# Substitutions in a minibinder against ribonuclease VapC

The target is ribonuclease VapC from Actinomycetes: MGGLHVIVDTSVWIEFLRPGPSKAGDHLESLIRQQERLVVPETVLMELLSGTADEVAADRRLRMLESFEVTPTEPVVDSLAAARLQRACRREGESVRNLGDCLIASVSLRLDVPVLHRDRDFEVLRRHCGIQTVSLLEL

The starting minibinder is: SSIEELLSMVRPDLRPEEAIELARAIVEEFKREEGEEALRDFIEWAREQGDDFPGFLLVFIEWLQ

Computed backbone of the complex, before any changes:
Amino acid sequence: MGGLHVIVDTSVWIEFLRPGPSKAGDHLESLIRQQERLVVPETVLMELLSGTADEVAADRRLRMLESFEVTPTEPVVDSLAAARLQRACRREGESVRNLGDCLIASVSLRLDVPVLHRDRDFEVLRRHCGIQTVSLLEL
Amino acid sequence: SSIEELLSMVRPDLRPEEAIELARAIVEEFKREEGEEALRDFIEWAREQGDDFPGFLLVFIEWLQ
């Protein structure tokens, strides 16, 4: 039973779910094999389900994601924090337009859990807001 | 181990680490015994089974193929 929690962003999940080889997909596979505790925020769940072609595909993906730690946003708290994070980044000249990424970052701060990602938004959030990240951008 | 033996181990209550290991074994055994075309045919068959084949196991098989 692993003690490490890591939030796996949509940008990493899609590398695992798309056809073909992917170093980011390999990294996620290794975390699964090691029984790492993978956190799936509701925002990530929504994004992955919306990317399916039909209800059969959505159900299969949902069942797979439910075997991990699907985690809700906290009402009001995460919305306030996400807005604050976006404003801080904008104030520094590096806007994060995807509010979903800001919500994920809010969950990361609240749980004190890093975000595993392949999305430059999280490096902007790391630089200006201090969220913890594990970046797979250089893979 | 034969493909039939591996498929008999398929269960809807596999944990993620068990499912990915079984998926790998299935992919490797298909490639060894029958080739990649047979594996693709199996995957298409599994897609057609709906709930009769565990969807999350299929996701891992598709990743590992």

All structures and binding effects described here are predicted by computation, and none has been measured.

## Step 1: A46S/L58F

Both binder positions face the target's Arg60: Ala46 grazes it from helix 3, and Leu58 rests against it from helix 4. The pair scores far below the starting design, which remains the running best.

The variant has no reliable pose, so its contacts cannot be read. A rigid ring may crowd Arg60, or serine may destabilize helix 3, but the two effects cannot be separated.

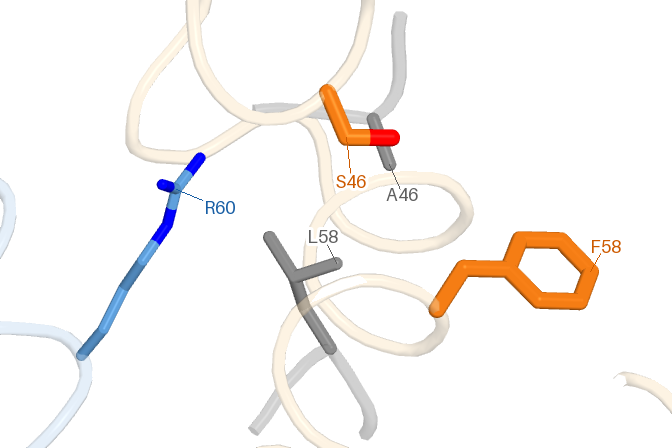
L58F and A46S overlaid on the earlier pose near target Arg60, with old side chains in gray, new ones in orange and target residues in blue. Dashes in these pictures mark polar contacts in a single prediction; only those that persist from model to model count as bonds in the text.

## Step 2: V59F

Val59, on binder helix 4, sits against the target's Met64. Enlarging it to phenylalanine is predicted to weaken binding greatly, and valine stays.

No convincing docked arrangement emerges. Both side chains are hydrophobic, so the likely problem is size, with too little room beside Met64 for a ring at this position.

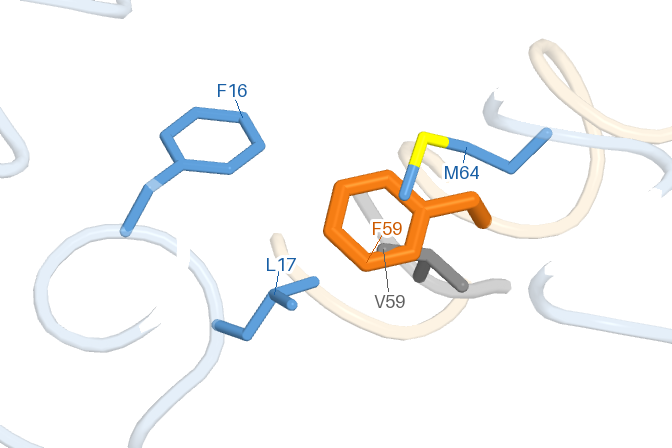
V59F with target Phe16, Leu17 and Met64.

## Step 3: P16Y/R24Q

On binder helix 2, Pro16 contacts the target's Ser67 and Phe68, while Arg24 lies near the like charge of target Arg33. The double substitution underperforms badly in silico and is dropped.

The binder's placement becomes uncertain. Tyrosine may not fit where the compact proline does, or arginine may contribute something that glutamine cannot. Either substitution could be responsible.

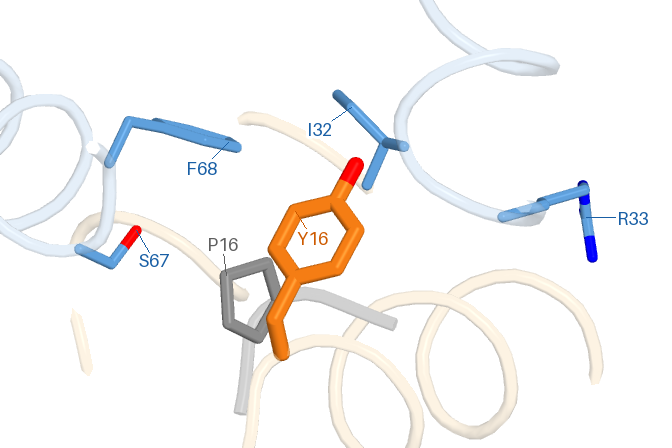
P16Y overlaid on the earlier pose, with target Ile32, Arg33, Ser67 and Phe68.

## Step 4: I20G

Ile20 reaches from binder helix 2 to the target's Phe16, Glu29 and Ile32. With glycine in its place, the design falls far below the running best, so isoleucine is retained.

There is no dependable pose to inspect. Removing the side chain probably leaves a gap in the hydrophobic packing, and glycine's flexibility may also loosen the helix.

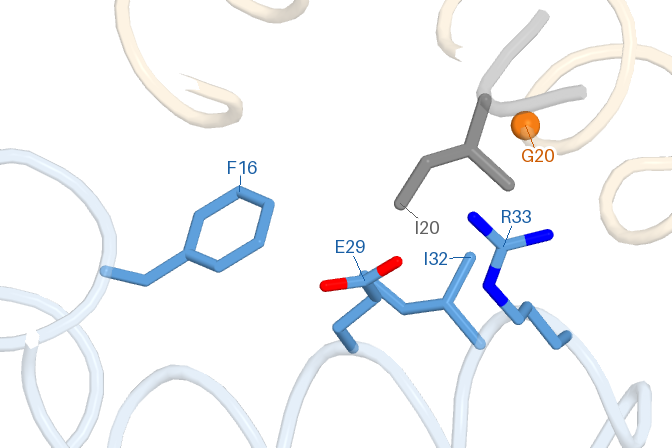
I20G superimposed on the earlier pose, with target Phe16, Glu29, Ile32 and Arg33.

## Step 5: F56Y

Phe56, on binder helix 4, leans on the target's Met64, and tyrosine adds a hydroxyl to its ring. Predicted binding is essentially unchanged, and the running best keeps phenylalanine.

Tyr56 makes the same contact with Met64 and gains no hydrogen bond to the target. The hydroxyl seems to be tolerated without finding anything useful to do.

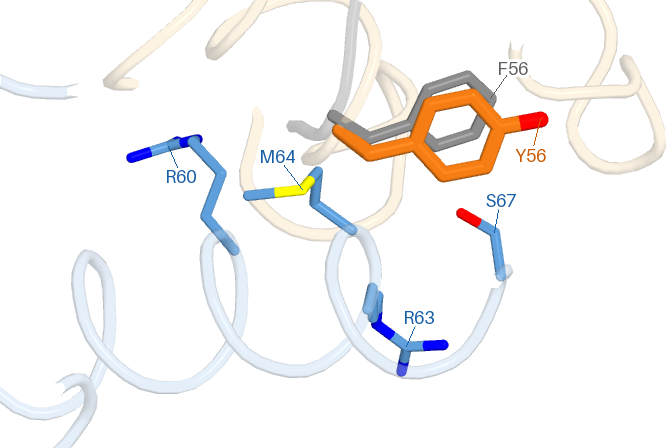
F56Y among target Arg60, Arg63, Met64 and Ser67.

## Step 6: D51W

Asp51, in a binder loop, forms a salt bridge with the target's Arg63 but also lies close to its acidic Asp59. Tryptophan here is predicted to weaken binding severely and is not kept.

The complex has no well-defined pose. Losing the salt bridge and accommodating a bulky indole presumably cost more than is gained by easing the repulsion from Asp59.

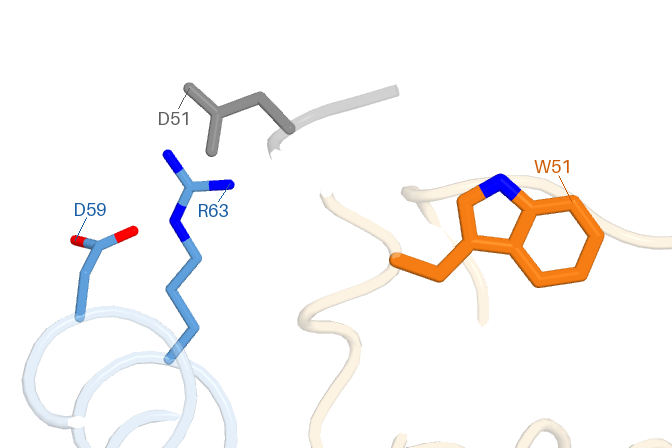
D51W overlaid on the earlier pose, with target Asp59 and Arg63.

## Step 7: R24E

This substitution reverses the charge of binder Arg24, the helix 2 residue next to the target's Arg33. The variant scores far below the running best, and arginine stays.

Without a trustworthy pose, there is no evidence of a new salt bridge to Arg33. The target's Glu29 is also nearby, so glutamate may simply trade one repulsion for another while giving up a favorable attraction.

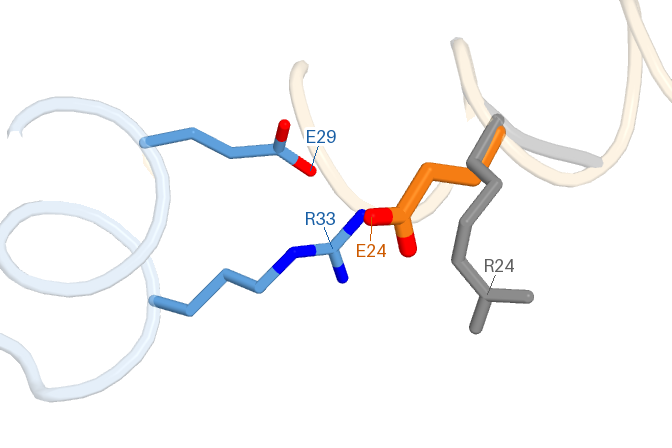
R24E superimposed on the earlier pose, with target Glu29 and Arg33.

## Step 8: E17F/L58V

Glu17 on binder helix 2 touches the target's Gln35, and Leu58 on helix 4 touches its Arg60. Together the substitutions are predicted to strengthen binding greatly, and both enter the running best.

Phe17 lies against Arg33 as well as Gln35, and Val58 keeps the Arg60 contact. Binder Arg47 also comes near Arg60, despite their like charges. The gain could come from removing the acid at 17, adding the ring, or fitting a smaller side chain at 58; this step does not distinguish them.

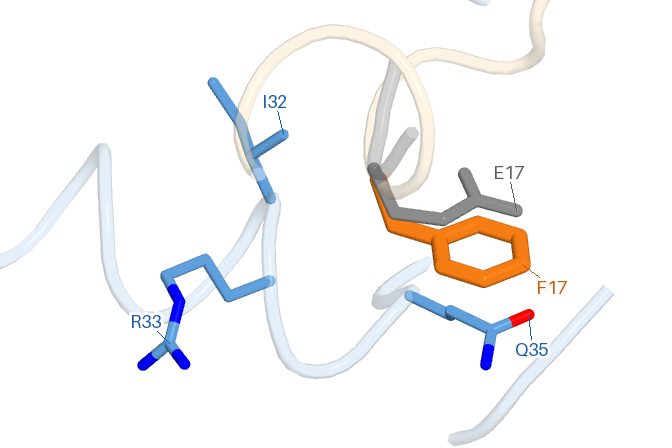
E17F with target Ile32, Arg33 and Gln35.

## Step 9: F56N

Binder Phe56, which rests on the target's Met64, now becomes a small, polar asparagine. This outperforms the running best by a wide margin in silico and is carried forward.

Asn56 keeps the Met64 contact and adds a hydrogen bond to target Ser67. Elsewhere, binder Phe60 gains target Ile32 and Phe68, and binder Trp63 gains Asp26, while binder Ile20 and Val59 lose touch with Phe16 and Arg60, respectively. The short amide probably offers a hydrogen bond where tyrosine's distant hydroxyl cannot, and may let helix 4 settle differently.

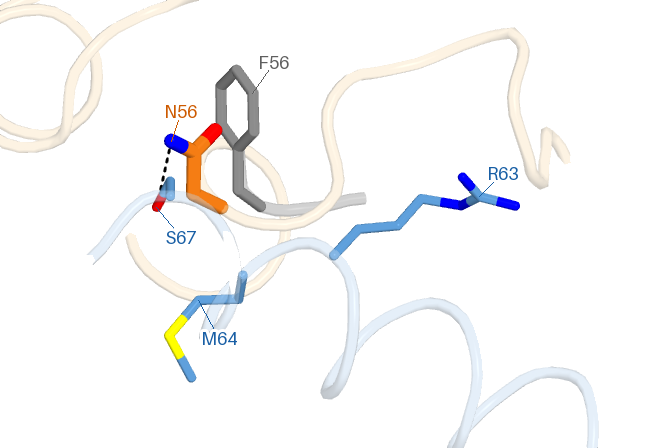
F56N beside target Arg63, Met64 and Ser67.

## Step 10: W63K

Trp63, near the end of binder helix 4, covers the target's Phe16, Gly25 and Asp26 and hydrogen-bonds to Glu29. Lysine scores below the running best, so tryptophan remains.

Lys63 still touches Phe16 and hydrogen-bonds to its backbone, and binder Val59 regains target Arg60. The contacts with Gly25, Asp26 and Glu29 are gone, however, which suggests that a slender chain only partly replaces the broad indole.

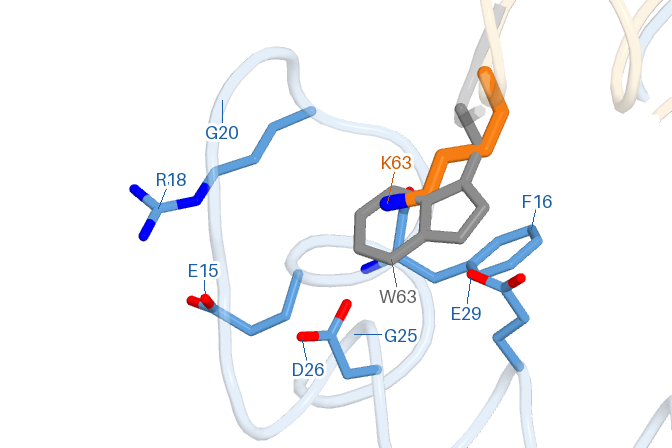
W63K with target Glu15, Phe16, Arg18, Gly20, Gly25, Asp26 and Glu29.

## Step 11: F17S/L64D

In the running best, binder Phe17 contacts just the target's Gln35, and Leu64 on helix 4 brushes its Glu29 and Arg33. Replacing both is predicted to weaken binding sharply, and neither substitution is kept.

Ser17 still reaches Gln35, and binder Trp63 gains packing against Glu29, but Asp64 places a negative charge beside that same glutamate. This repulsion is a plausible cause, although the pair alone cannot rule out a cost from losing the ring.

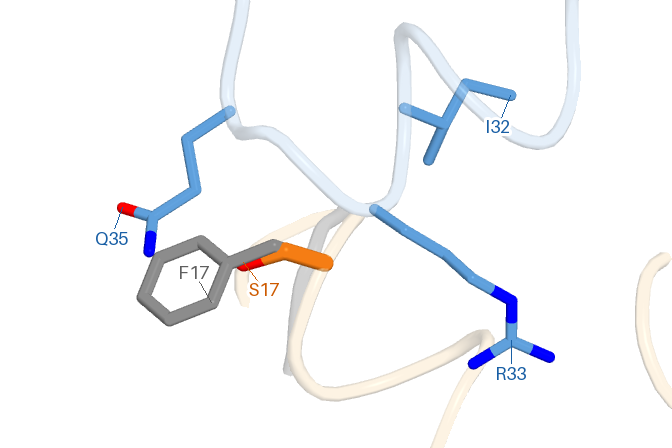
F17S with target Ile32, Arg33 and Gln35.

## Step 12: R24W

Binder Arg24 now makes a salt bridge with the target's Glu29 and lies along Arg33, despite the shared positive charge. Tryptophan underperforms heavily in silico, leaving the running best unchanged.

The variant cannot be placed with confidence. Like glutamate and glutamine, tryptophan removes the positive charge near Glu29, so arginine may suit this mixed-charge surface better than its proximity to Arg33 suggests.

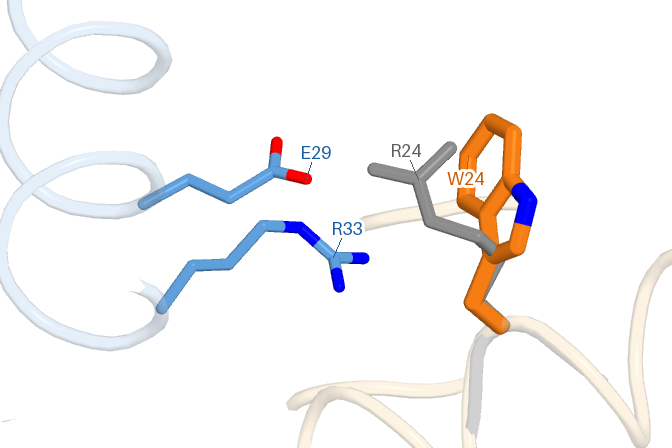
R24W overlaid on the earlier pose, with target Glu29 and Arg33.

## Step 13: W63P

Proline replaces binder Trp63, the residue that spans target Phe16, Gly25 and Asp26 and bonds to Glu29. The result scores far below the running best and is set aside.

No clear binding mode is found. Proline lacks the reach that lysine retains, and with no backbone amide hydrogen it may also distort the end of helix 4.

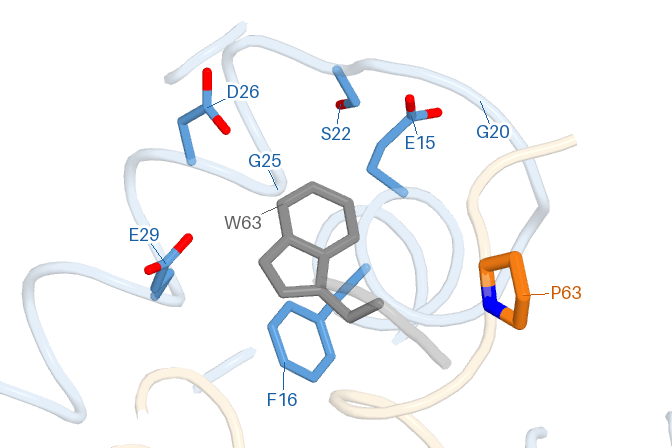
W63P superimposed on the earlier pose, with target Glu15, Phe16, Gly20, Ser22, Gly25, Asp26 and Glu29.

## Step 14: V58D/W63Q

Two residues on binder helix 4 change: Val58, against the target's Arg60, and Trp63, against its Phe16, Gly25, Asp26 and Glu29. Binding is predicted to weaken greatly, and the pair is discarded.

The pose is too uncertain to show whether Asp58 pairs with Arg60. Aspartate is a poor helix former and sacrifices nonpolar contact, while glutamine covers less surface than tryptophan. Either or both could explain the loss.

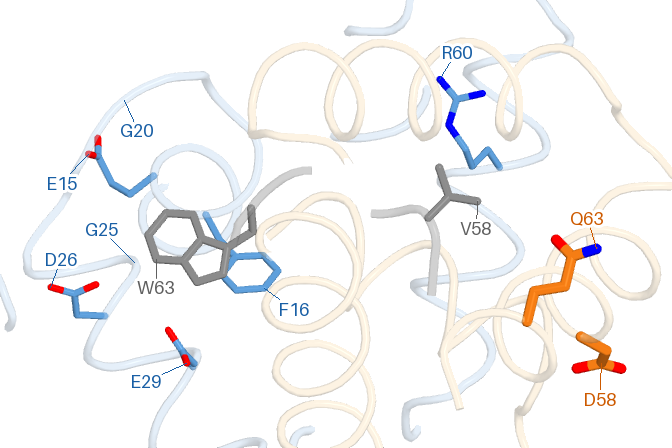
W63Q and V58D overlaid on the earlier pose, with target Glu15, Phe16, Gly20, Gly25, Asp26, Glu29 and Arg60.

## Step 15: G55A

Gly55, on binder helix 4, makes only glancing contact with the target's Arg60, Arg63 and Met64. Alanine scores above the running best and is adopted.

Ala55 now nestles against all of these residues. Its methyl group probably fills a small gap, and alanine's preference for helices may steady the binder as well.

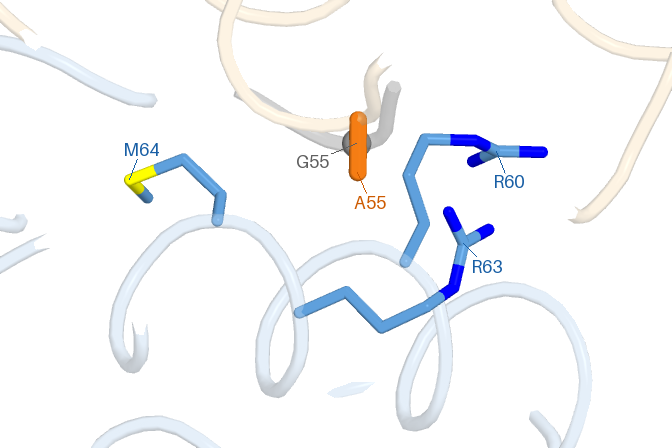
G55A among target Arg60, Arg63 and Met64.

## Step 16: F17S

Binder Phe17, touching the target's Gln35 from helix 2, changes to serine, this time alone. The variant scores about level with the running best, which keeps phenylalanine.

Ser17 preserves the Gln35 contact, so the ring appears dispensable. That points to L64D as the main liability in step 11, although the background now includes Ala55. It also suggests that the gain in step 8 owes more to losing Glu17, or to L58V, than to aromatic packing.

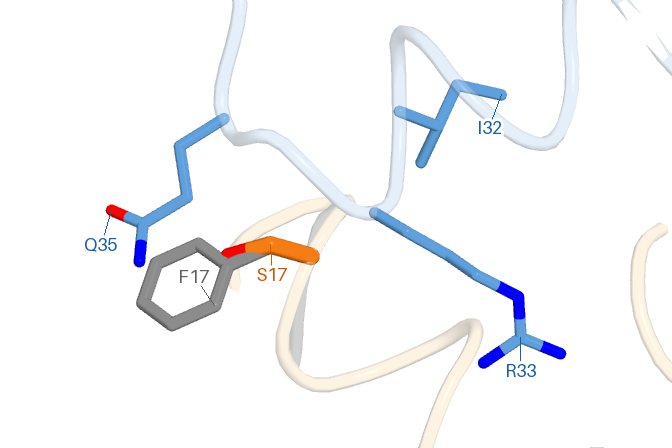
F17S beside target Ile32, Arg33 and Gln35.

## The final design: E17F/G55A/F56N/L58V

The best design of the series scores far above the start and has a confidently predicted interface. Its sequence is: SSIEELLSMVRPDLRPFEAIELARAIVEEFKREEGEEALRDFIEWAREQGDDFPANLVVFIEWLQ

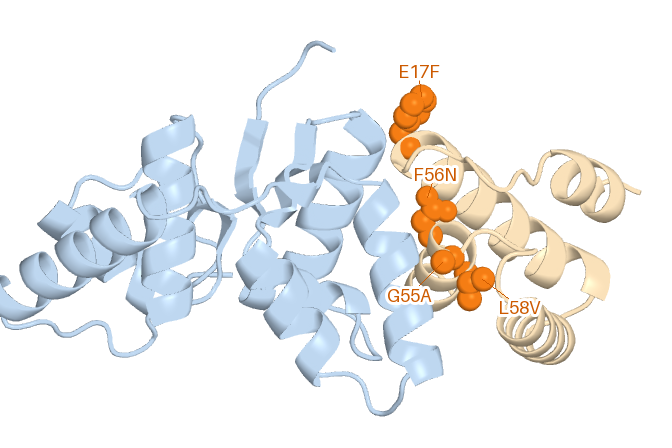
The whole final complex, with the target in pale blue, the binder in pale orange and side chains that differ from the start as orange spheres.

## What VapC wants from a binder

The predictions favor closely fitted hydrophobic packing over the target's Phe16, Ile32, Met64 and Phe68. The binder supplies it through a substantial aliphatic side chain at Ile20, a compact one at Val59, and the indole of Trp63, which also hydrogen-bonds to target Glu29. Binder Pro16 and Phe60 share this surface, though neither is tested alone.

Around the target's Arg60, Arg63, Met64 and Ser67, small binder side chains are favored: alanine at 55 and asparagine at 56, with its hydrogen bond to Ser67. Valine fits at 58, but its own contribution is unresolved. On helix 2, position 17 accepts phenylalanine or serine about equally.

Among the charged binder residues, the predictions favor keeping Asp51 paired with target Arg63, and Arg24 near target Glu29 and Arg33, although its salt bridge to Glu29 is absent from the final model. Binder Glu21 pairs with Arg33 but is never varied.

The changes predicted to weaken binding, and so best avoided, are bulky rings at binder positions 24, 51 and 59, charge reversal at 24, loss of Ile20 or Trp63, and probably an acid at 64 beside the target's Glu29.